The starting design was a nanobody that lay with its CDR3 loop extended along a strand of the target, a STAS domain-containing protein from Streptomyces.

Target sequence: MGALWGVRLWGDFDAESIHVVERVTYEVLHSSLAPVVFDLRHVTFANTALLNHLIALRRHRRVGLIGADRLMRLMIEVSGAELPVFPDLAAALSALSADDTP

Starting nanobody: EVQLVESGGGVVQPGGSLRLSCAASGFTLSDMINYWYRQAAGIERELIASISIGGITDYVDSVKGRFTISRDNSENTMYLQMNSLRAEDTGLYYCAAMKPRDGHKVQLFLLYWGQGTLVTVSS

Numbering is sequential along each chain and follows no antibody scheme. The binder's Lys105, Gln107, Phe109, Leu111 and Trp113 paired backbone to backbone with the target's Trp10, Arg8, Gly6, Leu4 and Gly2, respectively. Hydrophobic side chains reached the flanking target helices, and binder Arg101 formed a salt bridge with target Glu27.

All structures and binding outcomes here are predictions, untested by experiment. Each mutant was made from, and compared with, the best design so far, called the incumbent.

## Mutant 1

Lys105→Val with Leu111→Phe was predicted to bind far worse. Valine kept the strand pairing but lost lysine's additional hydrogen bonds to the backbone of target Trp10 and Asp12. Phenylalanine exchanged target Leu93 for Leu4. Either change could have been responsible.

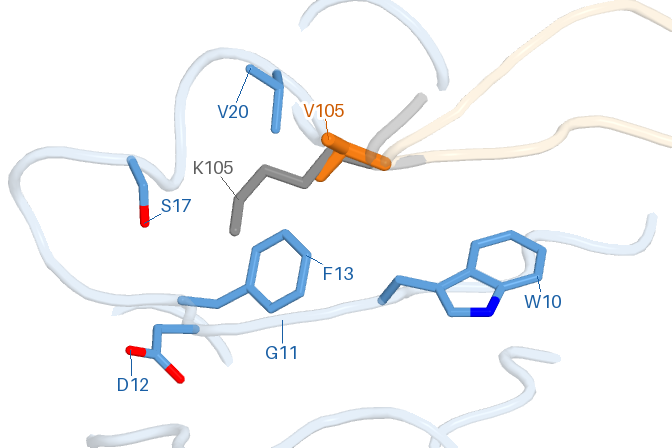
Lys105→Val, with the old side chain gray, the new one orange, and target residues including Trp10, Asp12 and Phe13 blue. Each close-up shows one of several predicted models, with close polar atoms joined by dashes; the text follows the consensus of the predictions, so the two can differ.

## Mutant 2

Val106→Leu with Leu111→Tyr left predicted binding essentially unchanged, and the incumbent stayed. Leucine retained target Leu9, Val20 and Val24 while giving up Phe13 and Val21; tyrosine retained target Leu93 but not Leu89. The remaining hydrophobic contact apparently sufficed.

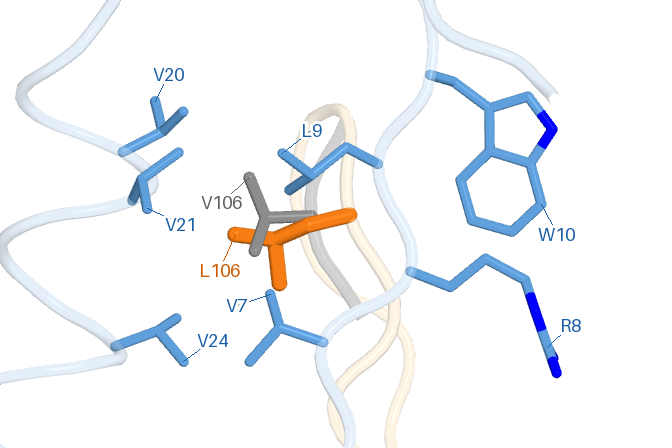
Val106→Leu beside target Leu9, Val20, Val21 and Val24.

## Mutant 3

Phe109→Leu had a roughly neutral predicted effect and was not adopted. The smaller side chain still covered target Gly6 but no longer reached Arg8 or Leu89, suggesting that an aromatic ring was dispensable in this background.

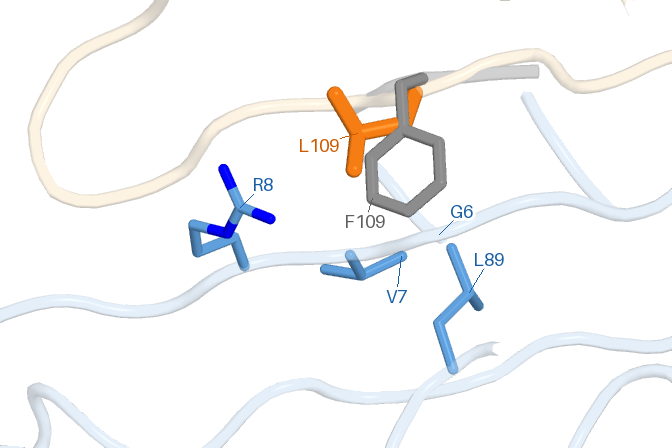
Phe109→Leu with target Gly6, Arg8 and Leu89.

## Mutant 4

Phe109→Asn was expected to reduce affinity. The backbone bond survived, but packing against target Gly6, Arg8 and Leu89 vanished, as did binder Gln107's additional hydrogen bond to Arg8. Glycine leaves a strand's surface bare, and a small polar amide probably covered it less well than leucine or phenylalanine.

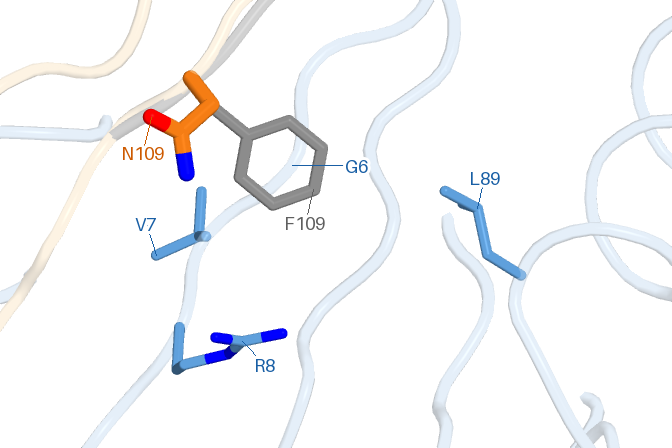
Phe109→Asn with target Gly6, Arg8 and Leu89.

## Mutant 5

Met98→Glu was predicted to bind better and became the incumbent. Methionine, near the start of CDR3, had only grazed target Arg8, whereas glutamate formed a salt bridge with it. Binder Leu110 also gained contact with target Leu4. An opposite charge on a side chain of similar reach was the likely benefit.

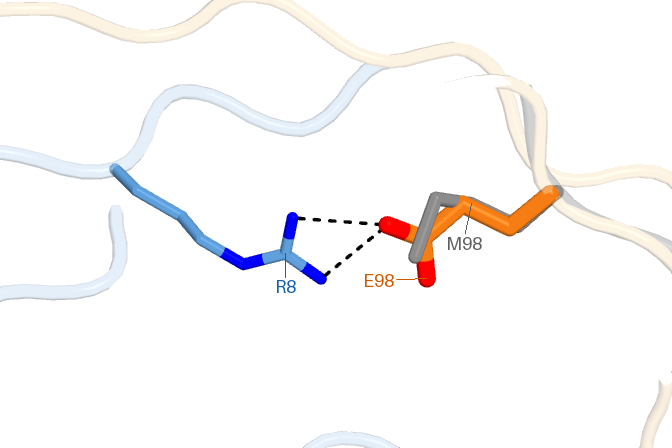
Met98→Glu next to target Arg8.

## Mutant 6

For Lys99→Asn with His104→Phe, the predicted effect was positive, and both were carried forward. Neither residue at 99 engaged the target steadily, and position 104 merely moved from brushing target Trp10 to brushing Val20. Binder Lys105 and Val106 actually lost some packing, so the contacts did not explain the gain.

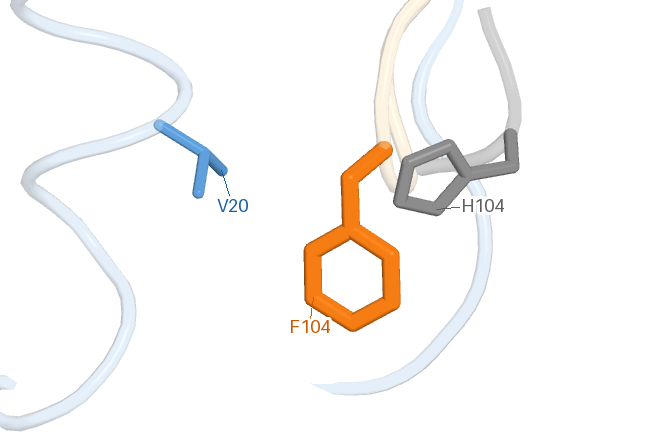
His104→Phe near target Val20.

## Mutant 7

Glu98→Arg with Leu110→Trp was predicted to diminish binding sharply. The salt bridge to target Arg8 gave way to two neighbouring positive charges, while tryptophan kept target Trp5 but lost Leu4. Repulsion was a plausible cause, although the bulkier residue at 110 may have contributed.

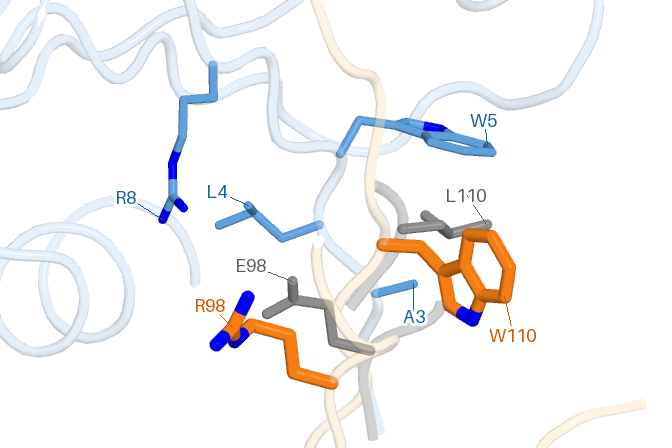
Leu110→Trp and Glu98→Arg with target Leu4, Trp5 and Arg8.

## Mutant 8

With Phe109→Leu and Leu111→Phe, predicted binding was greatly reduced. Leucine again withdrew from target Arg8 and Leu89, and phenylalanine left target Leu93 for Leu4 and Leu89. Binder Glu98 also lost its salt bridge. Leucine's earlier neutrality cast suspicion on Phe111, but the ring at 109 might have mattered more once that bridge existed.

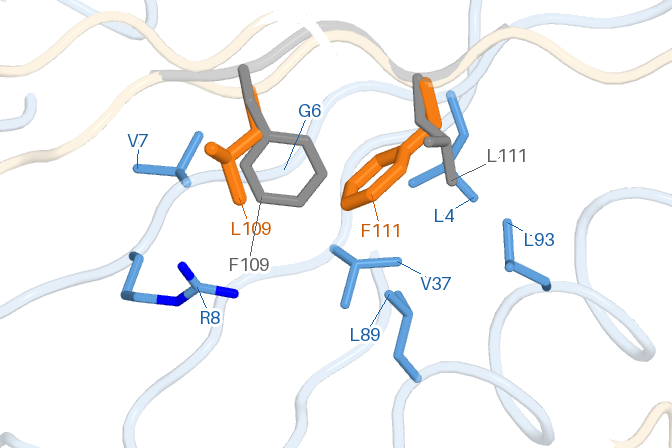
Phe109→Leu and Leu111→Phe among target Leu4, Gly6, Arg8, Leu89 and Leu93.

## Mutant 9

Glu98→Arg with Tyr112→Arg had a strongly negative predicted effect. Arg98 again set a like charge beside target Arg8, which lost contacts with binder Gln107. Arg112 only skimmed target Gly2 and Ala3, where tyrosine had rested against Ala3. The repetition supported repulsion at 98 without isolating it.

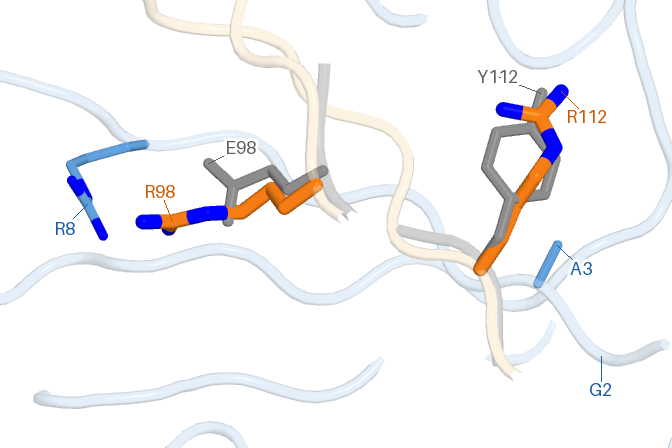
Tyr112→Arg and Glu98→Arg with target Gly2, Ala3 and Arg8.

## Mutant 10

Val106→Met with Tyr112→Gln was expected to enhance affinity, and this mutant became the incumbent. Methionine kept target Val20 and Val24 but released Leu9, while position 112 shifted from target Ala3 to Met1. Binder Phe104 also settled against target Val20. A flexible hydrophobic chain may have suited this helix face, though its share of the gain was unresolved.

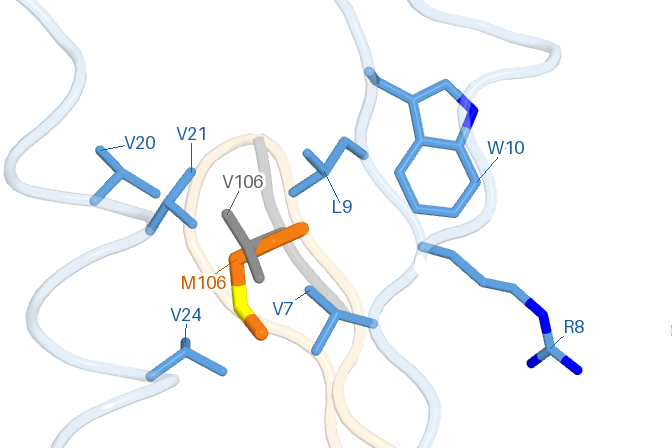
Val106→Met beside target Leu9, Val20 and Val24.

## Mutant 11

Arg101→Asn was predicted to bind far worse. The complex could no longer be modelled reliably, leaving the new contacts unknown. Short, neutral asparagine cannot reproduce arginine's salt bridge to target Glu27, which suggested that this pair helped anchor the loop.

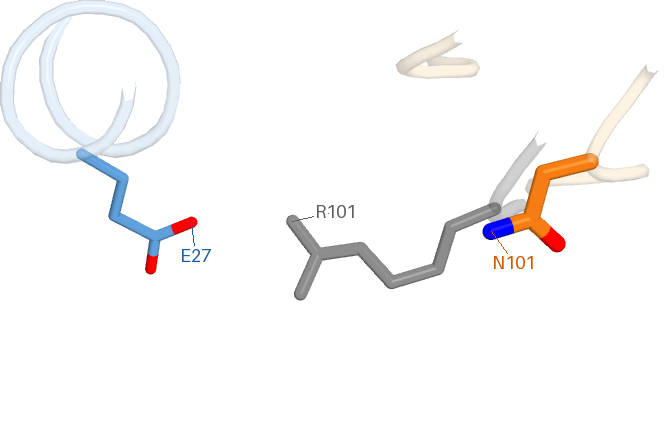
Arg101→Asn with target Glu27.

## Mutant 12

After Met106→Ile and Leu111→Met, predicted binding fell steeply. The old residues had touched target Val20 and Val24, and Leu93, respectively, but the mutant gave no dependable binding geometry for comparison. Hydrophobicity alone seemed insufficient at one or both positions.

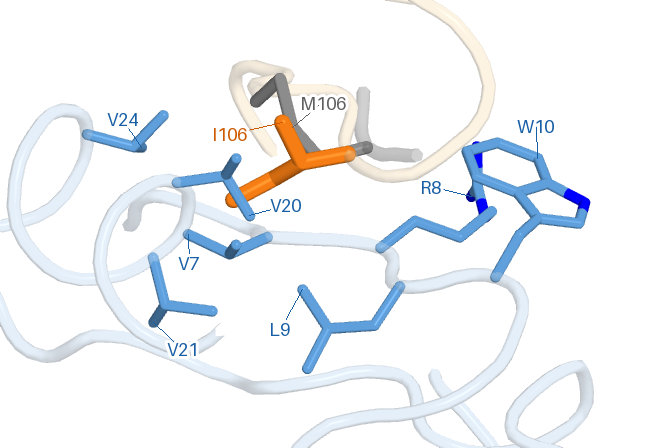
Met106→Ile with target Leu9, Val20 and Val24.

## Mutant 13

Gln112→Tyr, restoring the original residue, was expected to reduce affinity. Tyrosine kept target Met1 and added Ala3, and binder Leu110 regained target Leu4, so the contacts offered no evident reason. The single replacement did show that the predictions preferred glutamine in this background.

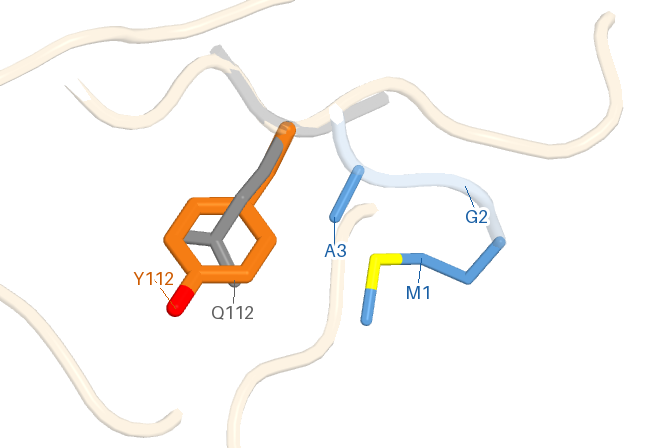
Gln112→Tyr beside target Met1, Gly2 and Ala3.

## Mutant 14

The predicted effect of Leu110→Ile with Leu111→Tyr was strongly negative. Isoleucine still met target Trp5, tyrosine added target Leu89 to Leu93, and the binder's framework Val2 lost target Met1. These modest shifts hardly explained the drop. Tyr111 had been tolerated in mutant 2, so branching near the backbone at 110, or the altered background, may have mattered.

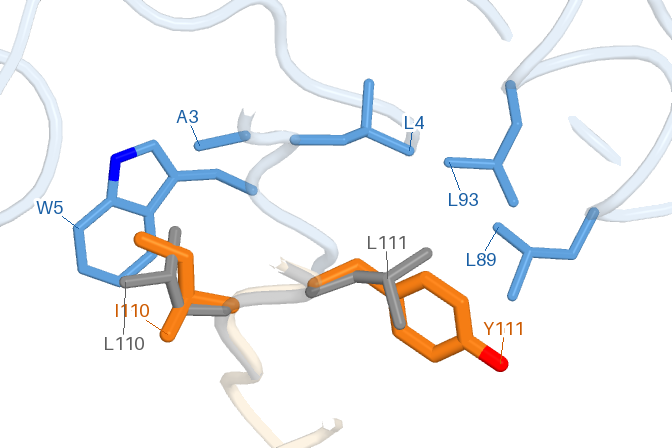
Leu111→Tyr and Leu110→Ile with target Trp5, Leu89 and Leu93.

## Mutant 15

Phe104→Trp with Lys105→Asn was predicted to diminish binding greatly. Tryptophan left target Val20 and only brushed Trp10; asparagine lost the hydrogen bond to the backbone of target Asp12. Despite new contacts elsewhere in CDR3, binder Val2 and Tyr37 lost their packing. As in mutant 1, a shorter residue at 105 was a plausible cause, though not a separable one.

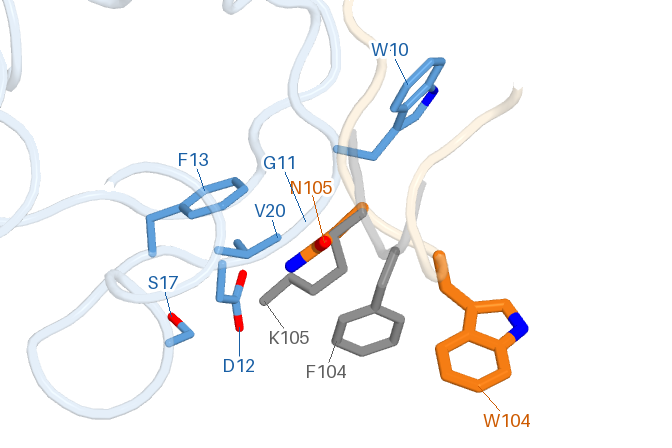
Lys105→Asn and Phe104→Trp with target Trp10, Asp12, Phe13 and Val20.

## Mutant 16

Leu108→Phe with Gln112→Met was predicted to bind worse. Phenylalanine kept target Trp5 and Val24 and added Glu27 and Val28, but methionine made only glancing contact with the target's N-terminus, where glutamine had lain against Met1. Binder Phe104 also loosened from target Val20. Either the ring fitted poorly or losses elsewhere may have outweighed it.

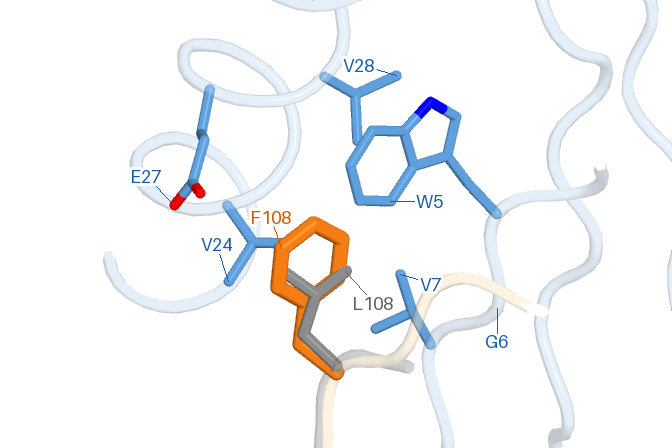
Leu108→Phe among target Trp5, Val24, Glu27 and Val28.

## The resulting design

Mutant 10 was the best overall and was predicted to bind far better than the starting nanobody, with a confidently modelled interface. It carried Met98→Glu, Lys99→Asn, His104→Phe, Val106→Met and Tyr112→Gln.

Final sequence: EVQLVESGGGVVQPGGSLRLSCAASGFTLSDMINYWYRQAAGIERELIASISIGGITDYVDSVKGRFTISRDNSENTMYLQMNSLRAEDTGLYYCAAENPRDGFKMQLFLLQWGQGTLVTVSS

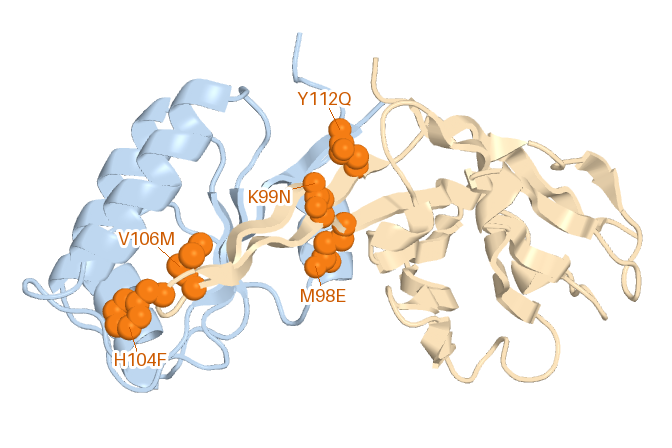
The whole final complex, with the target pale blue, the binder pale orange and side chains differing from the start as orange spheres.

The predictions favored a binder that paired along the target strand through positions 105 to 113 and matched the nearby charges, with Glu98 opposite target Arg8 and Arg101 opposite target Glu27. They also favored keeping lysine at 105, long enough to reach the backbone of target Asp12.

In the preferred hydrophobic arrangement, Phe104, Met106 and Leu108 covered the target helix bearing Val20 and Val24, Phe109 lay over target Gly6, and Leu110 met target Trp5. Leu111 joined framework Tyr37 and Trp113 around target Leu93, and glutamine was preferred to tyrosine at 112.

Single replacements argued against asparagine at 101 or 109. Paired ones argued, less directly, against a positive charge at 98, shorter residues at 105, phenylalanine at 111 and departures from leucine at 110. Extra bulk or contact alone was no guide to better predicted binding.